The target is the TNase-like domain of Ribonuclease TUDOR 1 from Arabidopsis thaliana.

Target sequence: KPMEGIVEQVRDGSTIRVYLLPEFQFVQVFVAGVQAPSMGRRTTNGSVVETVPDEPNGDVSAESRGPLTTAQRLAASAASSVEVSSDPFATEAKYFTEHRVLSRDVRIVLEGVDKFNNLIGSVHYSDGETVKDLGLELVENGLAKFVEWSANMMEEEAKKKLKAAELQCKKDKVKMWAN

Starting nanobody, numbered sequentially along the chain: QVQLQESGGGLVQPGGSLRLSCAASGFTISNALMSWVRQAPGEGREWVSFIWIKYDVTYYADSVKGRFTIARDNVKNTLYLLMDSLKSDDTAVYYCAKIKLGWDGNSVDYWGQGTQVTVSS

Computed backbone of the complex, before any changes:
Amino acid sequence: KPMEGIVEQVRDGSTIRVYLLPEFQFVQVFVAGVQAPSMGRRTTNGSVVETVPDEPNGDVSAESRGPLTTAQRLAASAASSVEVSSDPFATEAKYFTEHRVLSRDVRIVLEGVDKFNNLIGSVHYSDGETVKDLGLELVENGLAKFVEWSANMMEEEAKKKLKAAELQCKKDKVKMWAN
Amino acid sequence: QVQLQESGGGLVQPGGSLRLSCAASGFTISNALMSWVRQAPGEGREWVSFIWIKYDVTYYADSVKGRFTIARDNVKNTLYLLMDSLKSDDTAVYYCAKIKLGWDGNSVDYWGQGTQVTVSS
């Protein structure tokens, strides 16, 4: 049975926060079978989202290795609030999802949970008179990759569609597949 | 006050079966997200099974799929884990858990006390 709710926040292209109705509870949902590029870690006063592998280092970005500018700059100094870069197309994928679902009703088919009890679901939204699958839209537009472990929670036909869409984008070198 | 009380554990030979029960009080399970989690000696917790009772949706870890069944009795307000074809690897303390939905992800709201399952030849 689909869950229904209103998207209150988009964390990245494939991660949304939803106010479930009629439960009146906030949840975070990872889109099944896909993963959008990482938004990275913020080094300023923002929320920390642990979506990039620099966690073990908890760190300052590799190159600005920090140290460098101050000396020079003062400067560098002033660059004390170095932001860790997002993966290519991460911001675009986030905006893609926001444009389609932010502040709008969605239907979520709960496909499963992972070992940390995170909700994994397929997200559907209305586009005029048609219903769109957010995960498929992301992959078809080169803004998310196919992820087998969570796709295995989905119906086989839906999984095949995601795989095929990713393969086509790789052939056509669309967006994240261009290089 | 929420309580979860597991029972039904014990010693069983490989290939045997057990039924674990988790009696809930302080809330009704009919709208709850419930989970079974196990912890073997010297190991971390391992998720076993999940049910969102309202939507009648169940999920299982690959290690138990096909052998374990999560079930419930809404009238008795009780969650079950039916375990068949038990293996020594299934030896663990089994916990019933009520899952809390959250803005930053889900977490365990309440744990039961646990019931020991031992599978030995």

All structures and binding outcomes here are computed predictions, not laboratory measurements.

## Design 1: K54H

Problem: Does K54H, in the binder's CDR2 loop, bring about stronger binding than the starting sequence?

Solution: No, predicted binding weakens. Lys54 forms a salt bridge with target Glu23, whereas the histidine variant cannot be placed reliably on the target. Histidine is shorter and mostly neutral, so it probably cannot sustain that pairing. The start remains the parent sequence, on which the next design is built.

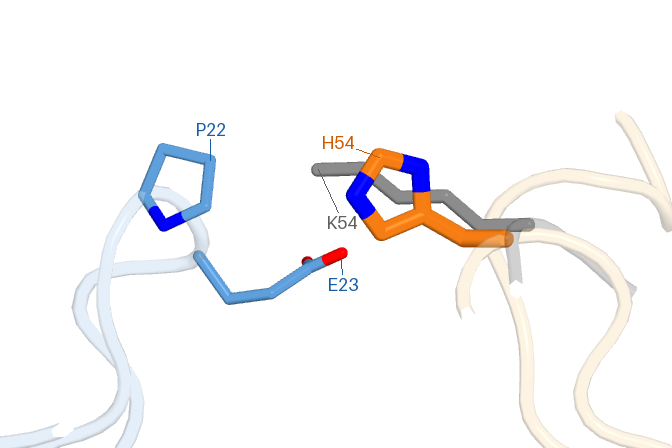
K54H near target Pro22 and Glu23, with the old binder overlaid on the new pose, the old side chain gray, the new one orange and target residues blue. Each close-up shows one of several predicted models, with close polar atoms joined by dashes; the description keeps to bonds found in a majority of the models.

## Design 2: D104E

Problem: Would D104E, in CDR3, be a gain or a loss for binding?

Solution: A predicted gain. Both acids form a salt bridge with target Arg17, but with glutamate the binder shifts, and its Trp103 now rests against target Val27 and hydrogen-bonds to that residue's backbone. The extra methylene may let the loop settle while keeping the charges paired. D104E joins the parent sequence.

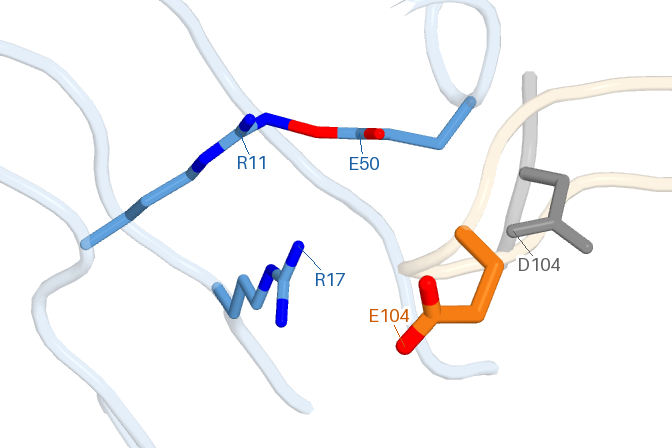
D104E with target Arg11, Arg17 and Glu50.

## Design 3: W103P

Problem: Does W103P, in CDR3, compromise binding relative to the parent sequence?

Solution: Probably, though the prediction leaves some doubt. Trp103 spans target Glu8, Arg17, Phe26 and Val27. In a shifted pose, proline keeps Arg17 and Phe26 and gains a backbone hydrogen bond to target Arg11, but loses Glu8 and Val27. Its small ring seems unable to cover this broad patch. Trp103 stays.

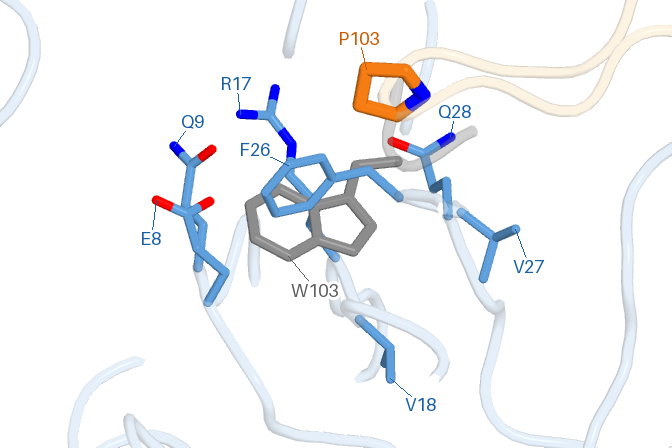
W103P among target Glu8, Arg17, Phe26 and Val27.

## Design 4: Y55F

Problem: Does Y55F, in CDR2, produce stronger binding than the parent sequence?

Solution: No, modelled binding weakens. Tyr55 lies against target Lys1, Met3, Glu23 and Leu110, and hydrogen-bonds to Glu23. Phenylalanine loses that bond and the Leu110 contact as the binder moves. The two side chains differ only by a hydroxyl, which suggests that this group helps anchor the loop. Tyr55 is kept.

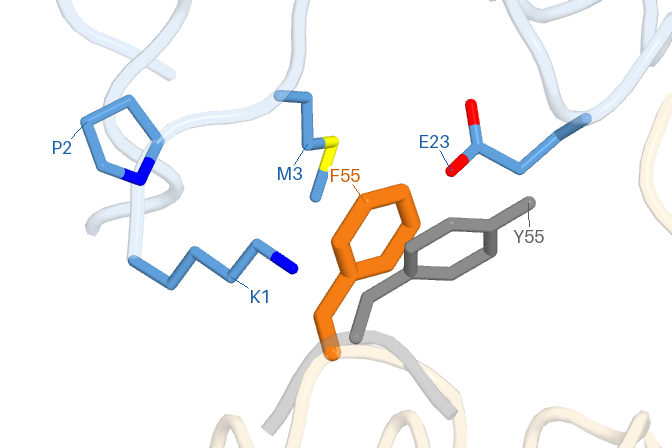
Y55F near target Lys1, Met3 and Glu23, with the old binder overlaid on the new pose.

## Design 5: Y55V/L101I

Problem: Would Y55V/L101I, changing CDR2 and CDR3 together, be a gain or a loss?

Solution: A large predicted loss. In the parent sequence, Tyr55 bonds to target Glu23 and Leu101 touches target Val27; the variant has no dependable pose to compare. Valine removes both ring and hydroxyl, while isoleucine moves a branch closer to the backbone. Either could contribute, and neither is carried forward.

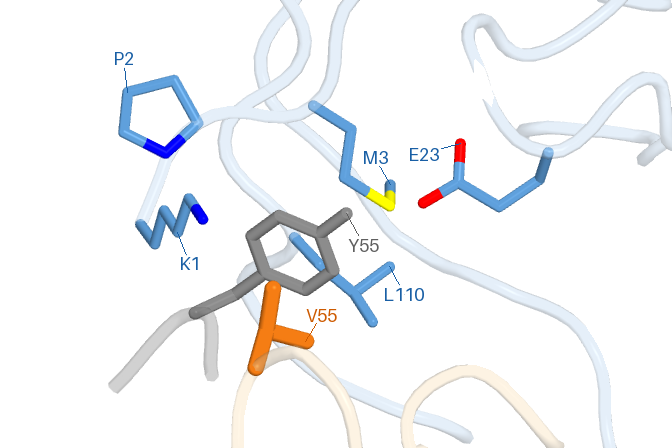
Y55V with target Lys1, Met3, Glu23 and Leu110.

## Design 6: W103Y

Problem: Does W103Y, in CDR3, compromise binding?

Solution: Yes, it is predicted to. Tyrosine still meets target Arg17, Phe26 and Val27, and its backbone bonds to Arg17. However, the pose shifts, and tryptophan's contact with target Glu8 and hydrogen bond to the Val27 backbone disappear. The larger indole ring apparently suits this surface better, so Trp103 remains.

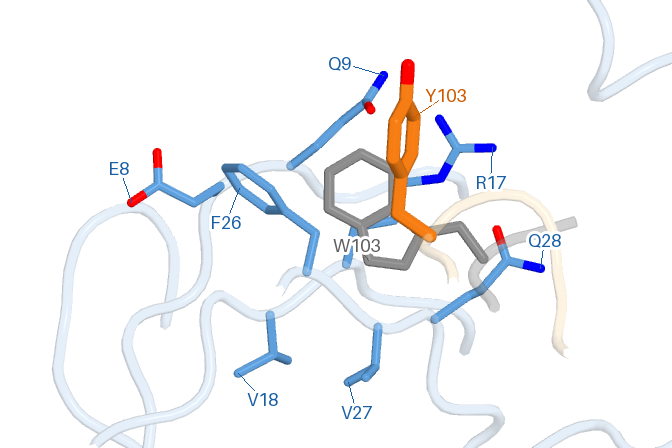
W103Y beside target Glu8, Arg17, Phe26 and Val27.

## Design 7: N106Q

Problem: Does N106Q, in CDR3, bring about stronger binding than the parent sequence?

Solution: No, computed binding is far weaker. Asn106 nestles against target Asn117, hydrogen-bonding to its backbone and side chain. Glutamine offers the same amide on a longer arm, which may overshoot such a close partner, although there is no trustworthy pose to confirm this. The substitution is dropped.

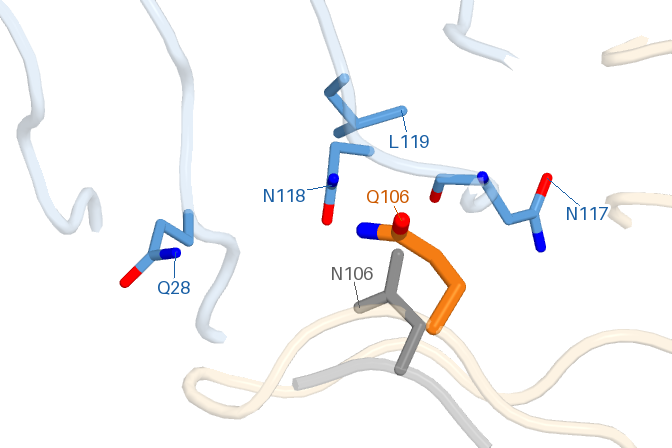
N106Q with target Gln28, Asn117, Asn118 and Leu119.

## Design 8: Y59E

Problem: Would Y59E, in CDR2, be a gain or a loss for binding?

Solution: A loss, by prediction. Tyr59 lies along target Val113, Asp114 and Lys115, while glutamate touches Gly112 and Val113 in an altered pose. Trading a flat ring for a negative charge probably sacrifices packing, and may be unwelcome near Asp114. The parent sequence keeps Tyr59.

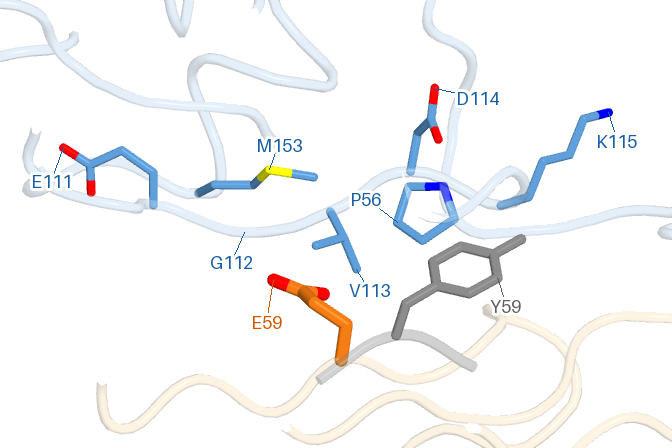
Y59E alongside target Gly112, Val113, Asp114 and Lys115.

## Design 9: V57F/N106S

Problem: Does V57F/N106S, in CDR2 and CDR3, compromise binding relative to the parent sequence?

Solution: No, it is a predicted improvement. Phe57 retains valine's contacts with target Leu110 and Gly112 and extends to Val113, plausibly covering more nonpolar surface. Ser106 holds the backbone of target Asn117 but loses the bond to its side chain. The pose also shifts, letting binder Trp47 hydrogen-bond to target Lys115 and Asn117. This design alone cannot divide the credit, and both substitutions enter the parent sequence.

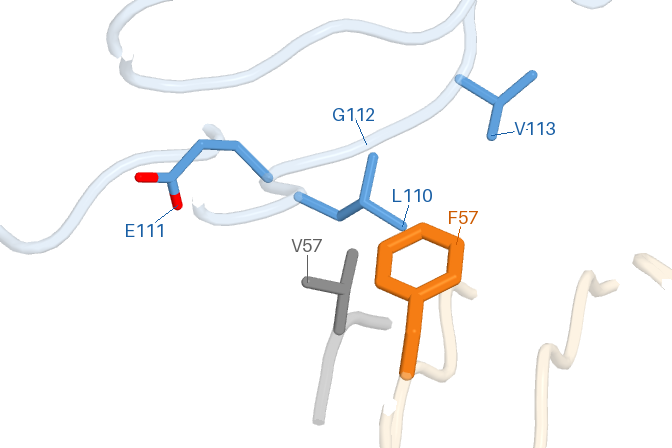
V57F with target Leu110, Glu111, Gly112 and Val113.

## Design 10: S107V

Problem: Does S107V, in CDR3, lead to stronger binding?

Solution: No, binding is expected to weaken. Ser107 only grazes target Asn117, while valine sits against target Pro67. Elsewhere, binder Trp47 loses its bond to the target's Lys115 backbone, and binder Trp52 loses touch with target Leu110. The new contact may not repay those losses. Ser107 stays.

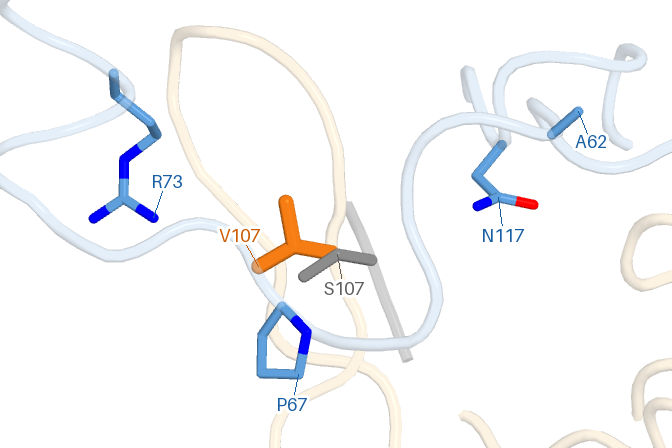
S107V near target Ala62, Pro67, Arg73 and Asn117.

## Design 11: S106N

Problem: Would S106N, restoring asparagine in CDR3, be a gain or a loss?

Solution: A slight predicted gain. Both residues touch target Asn117 and bond to its backbone, so the local contacts do not explain the difference, though binder Leu101 picks up a backbone hydrogen bond to target Gln25. Asn106 returns to the parent sequence, which now differs from Design 2 only by V57F. That points to phenylalanine as the helpful half of Design 9.

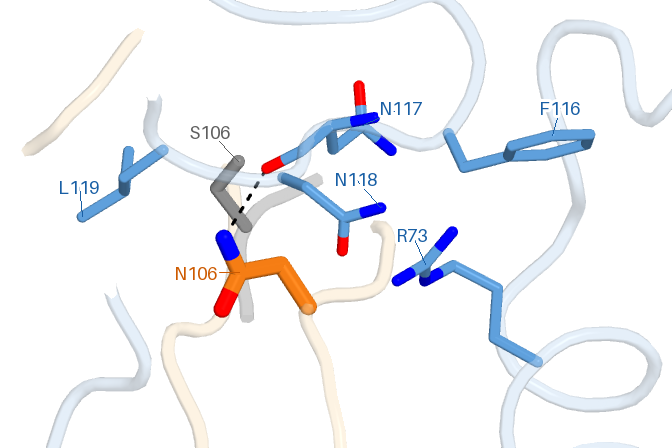
S106N with target Phe116, Asn117, Asn118 and Leu119.

## Design 12: L101P

Problem: Does L101P, in CDR3, compromise binding?

Solution: No, modelled binding improves. Leu101 contacts target Gln25, Val27 and Leu119, whereas proline merely brushes Gln25, Phe26 and Val27. Next door, however, binder Gly102 gains a backbone-to-backbone hydrogen bond with target Gln28. Proline restricts the backbone and may hold the loop in a shape suited to this pairing, outweighing the lost packing. L101P is carried forward.

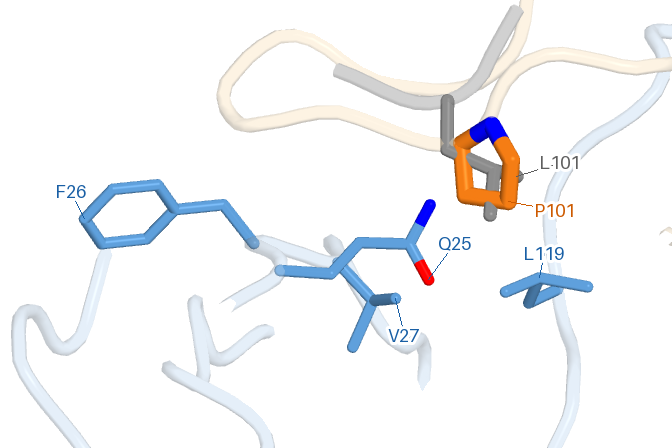
L101P beside target Gln25, Phe26, Val27 and Leu119.

## Design 13: G102W

Problem: Does G102W, in CDR3, bring about stronger binding than the parent sequence?

Solution: No, predicted binding falls sharply. Gly102 pairs its backbone with those of target Phe26 and Gln28, and with tryptophan no convincing pose emerges. Such a close approach probably leaves no room for a bulky side chain, or needs backbone angles that favor glycine. Gly102 is retained.

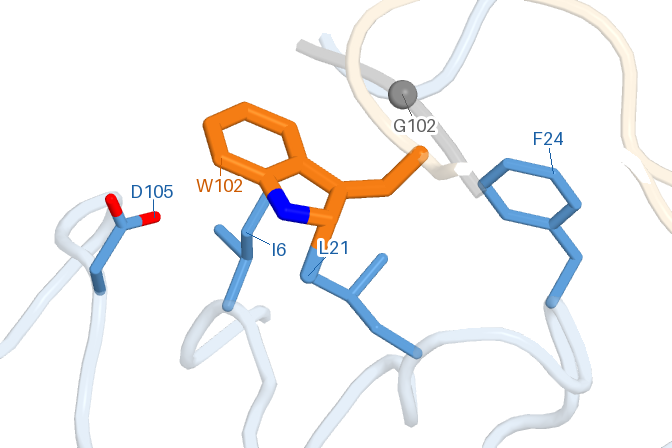
G102W with target Ile6, Leu21, Phe24 and Asp105, the old binder overlaid on the new pose.

## Design 14: F50M

Problem: Would F50M, in CDR2, be a gain or a loss for binding?

Solution: A computed loss. Both side chains touch target Val113, but with methionine, binder Phe57 loses Val113 and binder Tyr59 loses target Gly112 and Met153, even as contacts form elsewhere. The rigid ring may support its aromatic neighbors better than a flexible chain does. Phe50 stays.

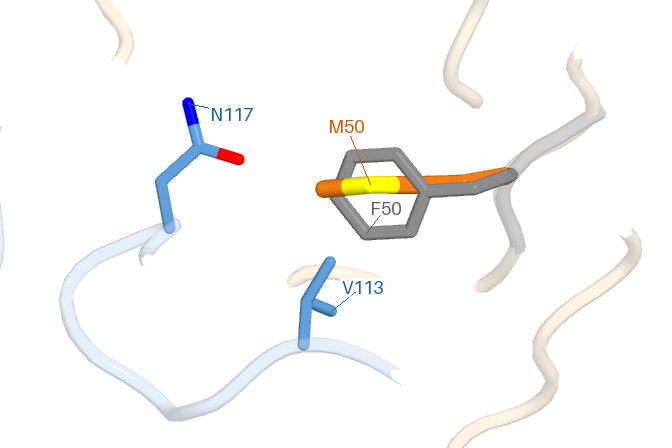
F50M with target Val113 and Asn117.

## What the target wants

The best is Design 12, which carries V57F/L101P/D104E and is predicted to bind far better than the start, with a confidently modelled interface.

Final sequence: QVQLQESGGGLVQPGGSLRLSCAASGFTISNALMSWVRQAPGEGREWVSFIWIKYDFTYYADSVKGRFTIARDNVKNTLYLLMDSLKSDDTAVYYCAKIKPGWEGNSVDYWGQGTQVTVSS

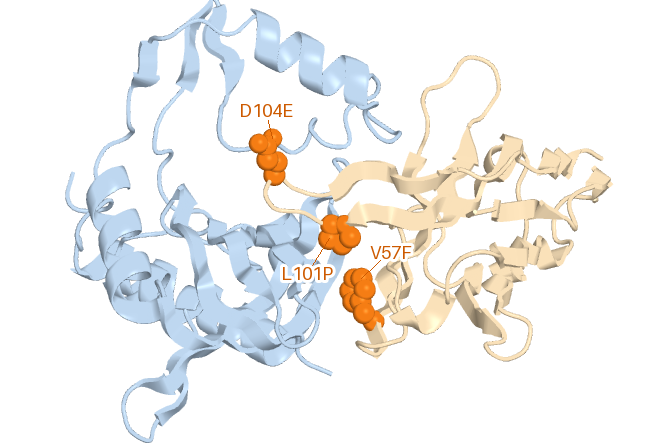
The final complex, with the target pale blue, the binder pale orange and the V57F/L101P/D104E side chains as orange spheres.

In CDR2, the predictions favor aromatic side chains: Phe50, Trp52, Phe57 and Tyr59 together cover the target from Leu110 to Val113, along with Met3 and Met153. Target Glu23 is best served by the positive charge of binder Lys54 and the hydroxyl of Tyr55. From the framework, Trp47 adds contacts with target Lys115 and Asn117.

In CDR3, they favor proline at 101 and glycine at 102, whose backbone pairs with target Phe26 and Gln28. Tryptophan at 103 spreads across target Glu8, Gln9, Arg17 and Phe26. Glutamate outranks aspartate at 104, although its salt bridge is not among the final model's main contacts. Position 106 prefers a short polar residue against target Asn117, with asparagine slightly ahead of serine.

The predictions argue against bulk at binder position 102, extra length at 106, valine at 107, and removing the rings at 50 or 59. Even mild-looking substitutions such as K54H, Y55F and W103Y cost predicted binding, so chemical resemblance alone is a poor guide on this surface.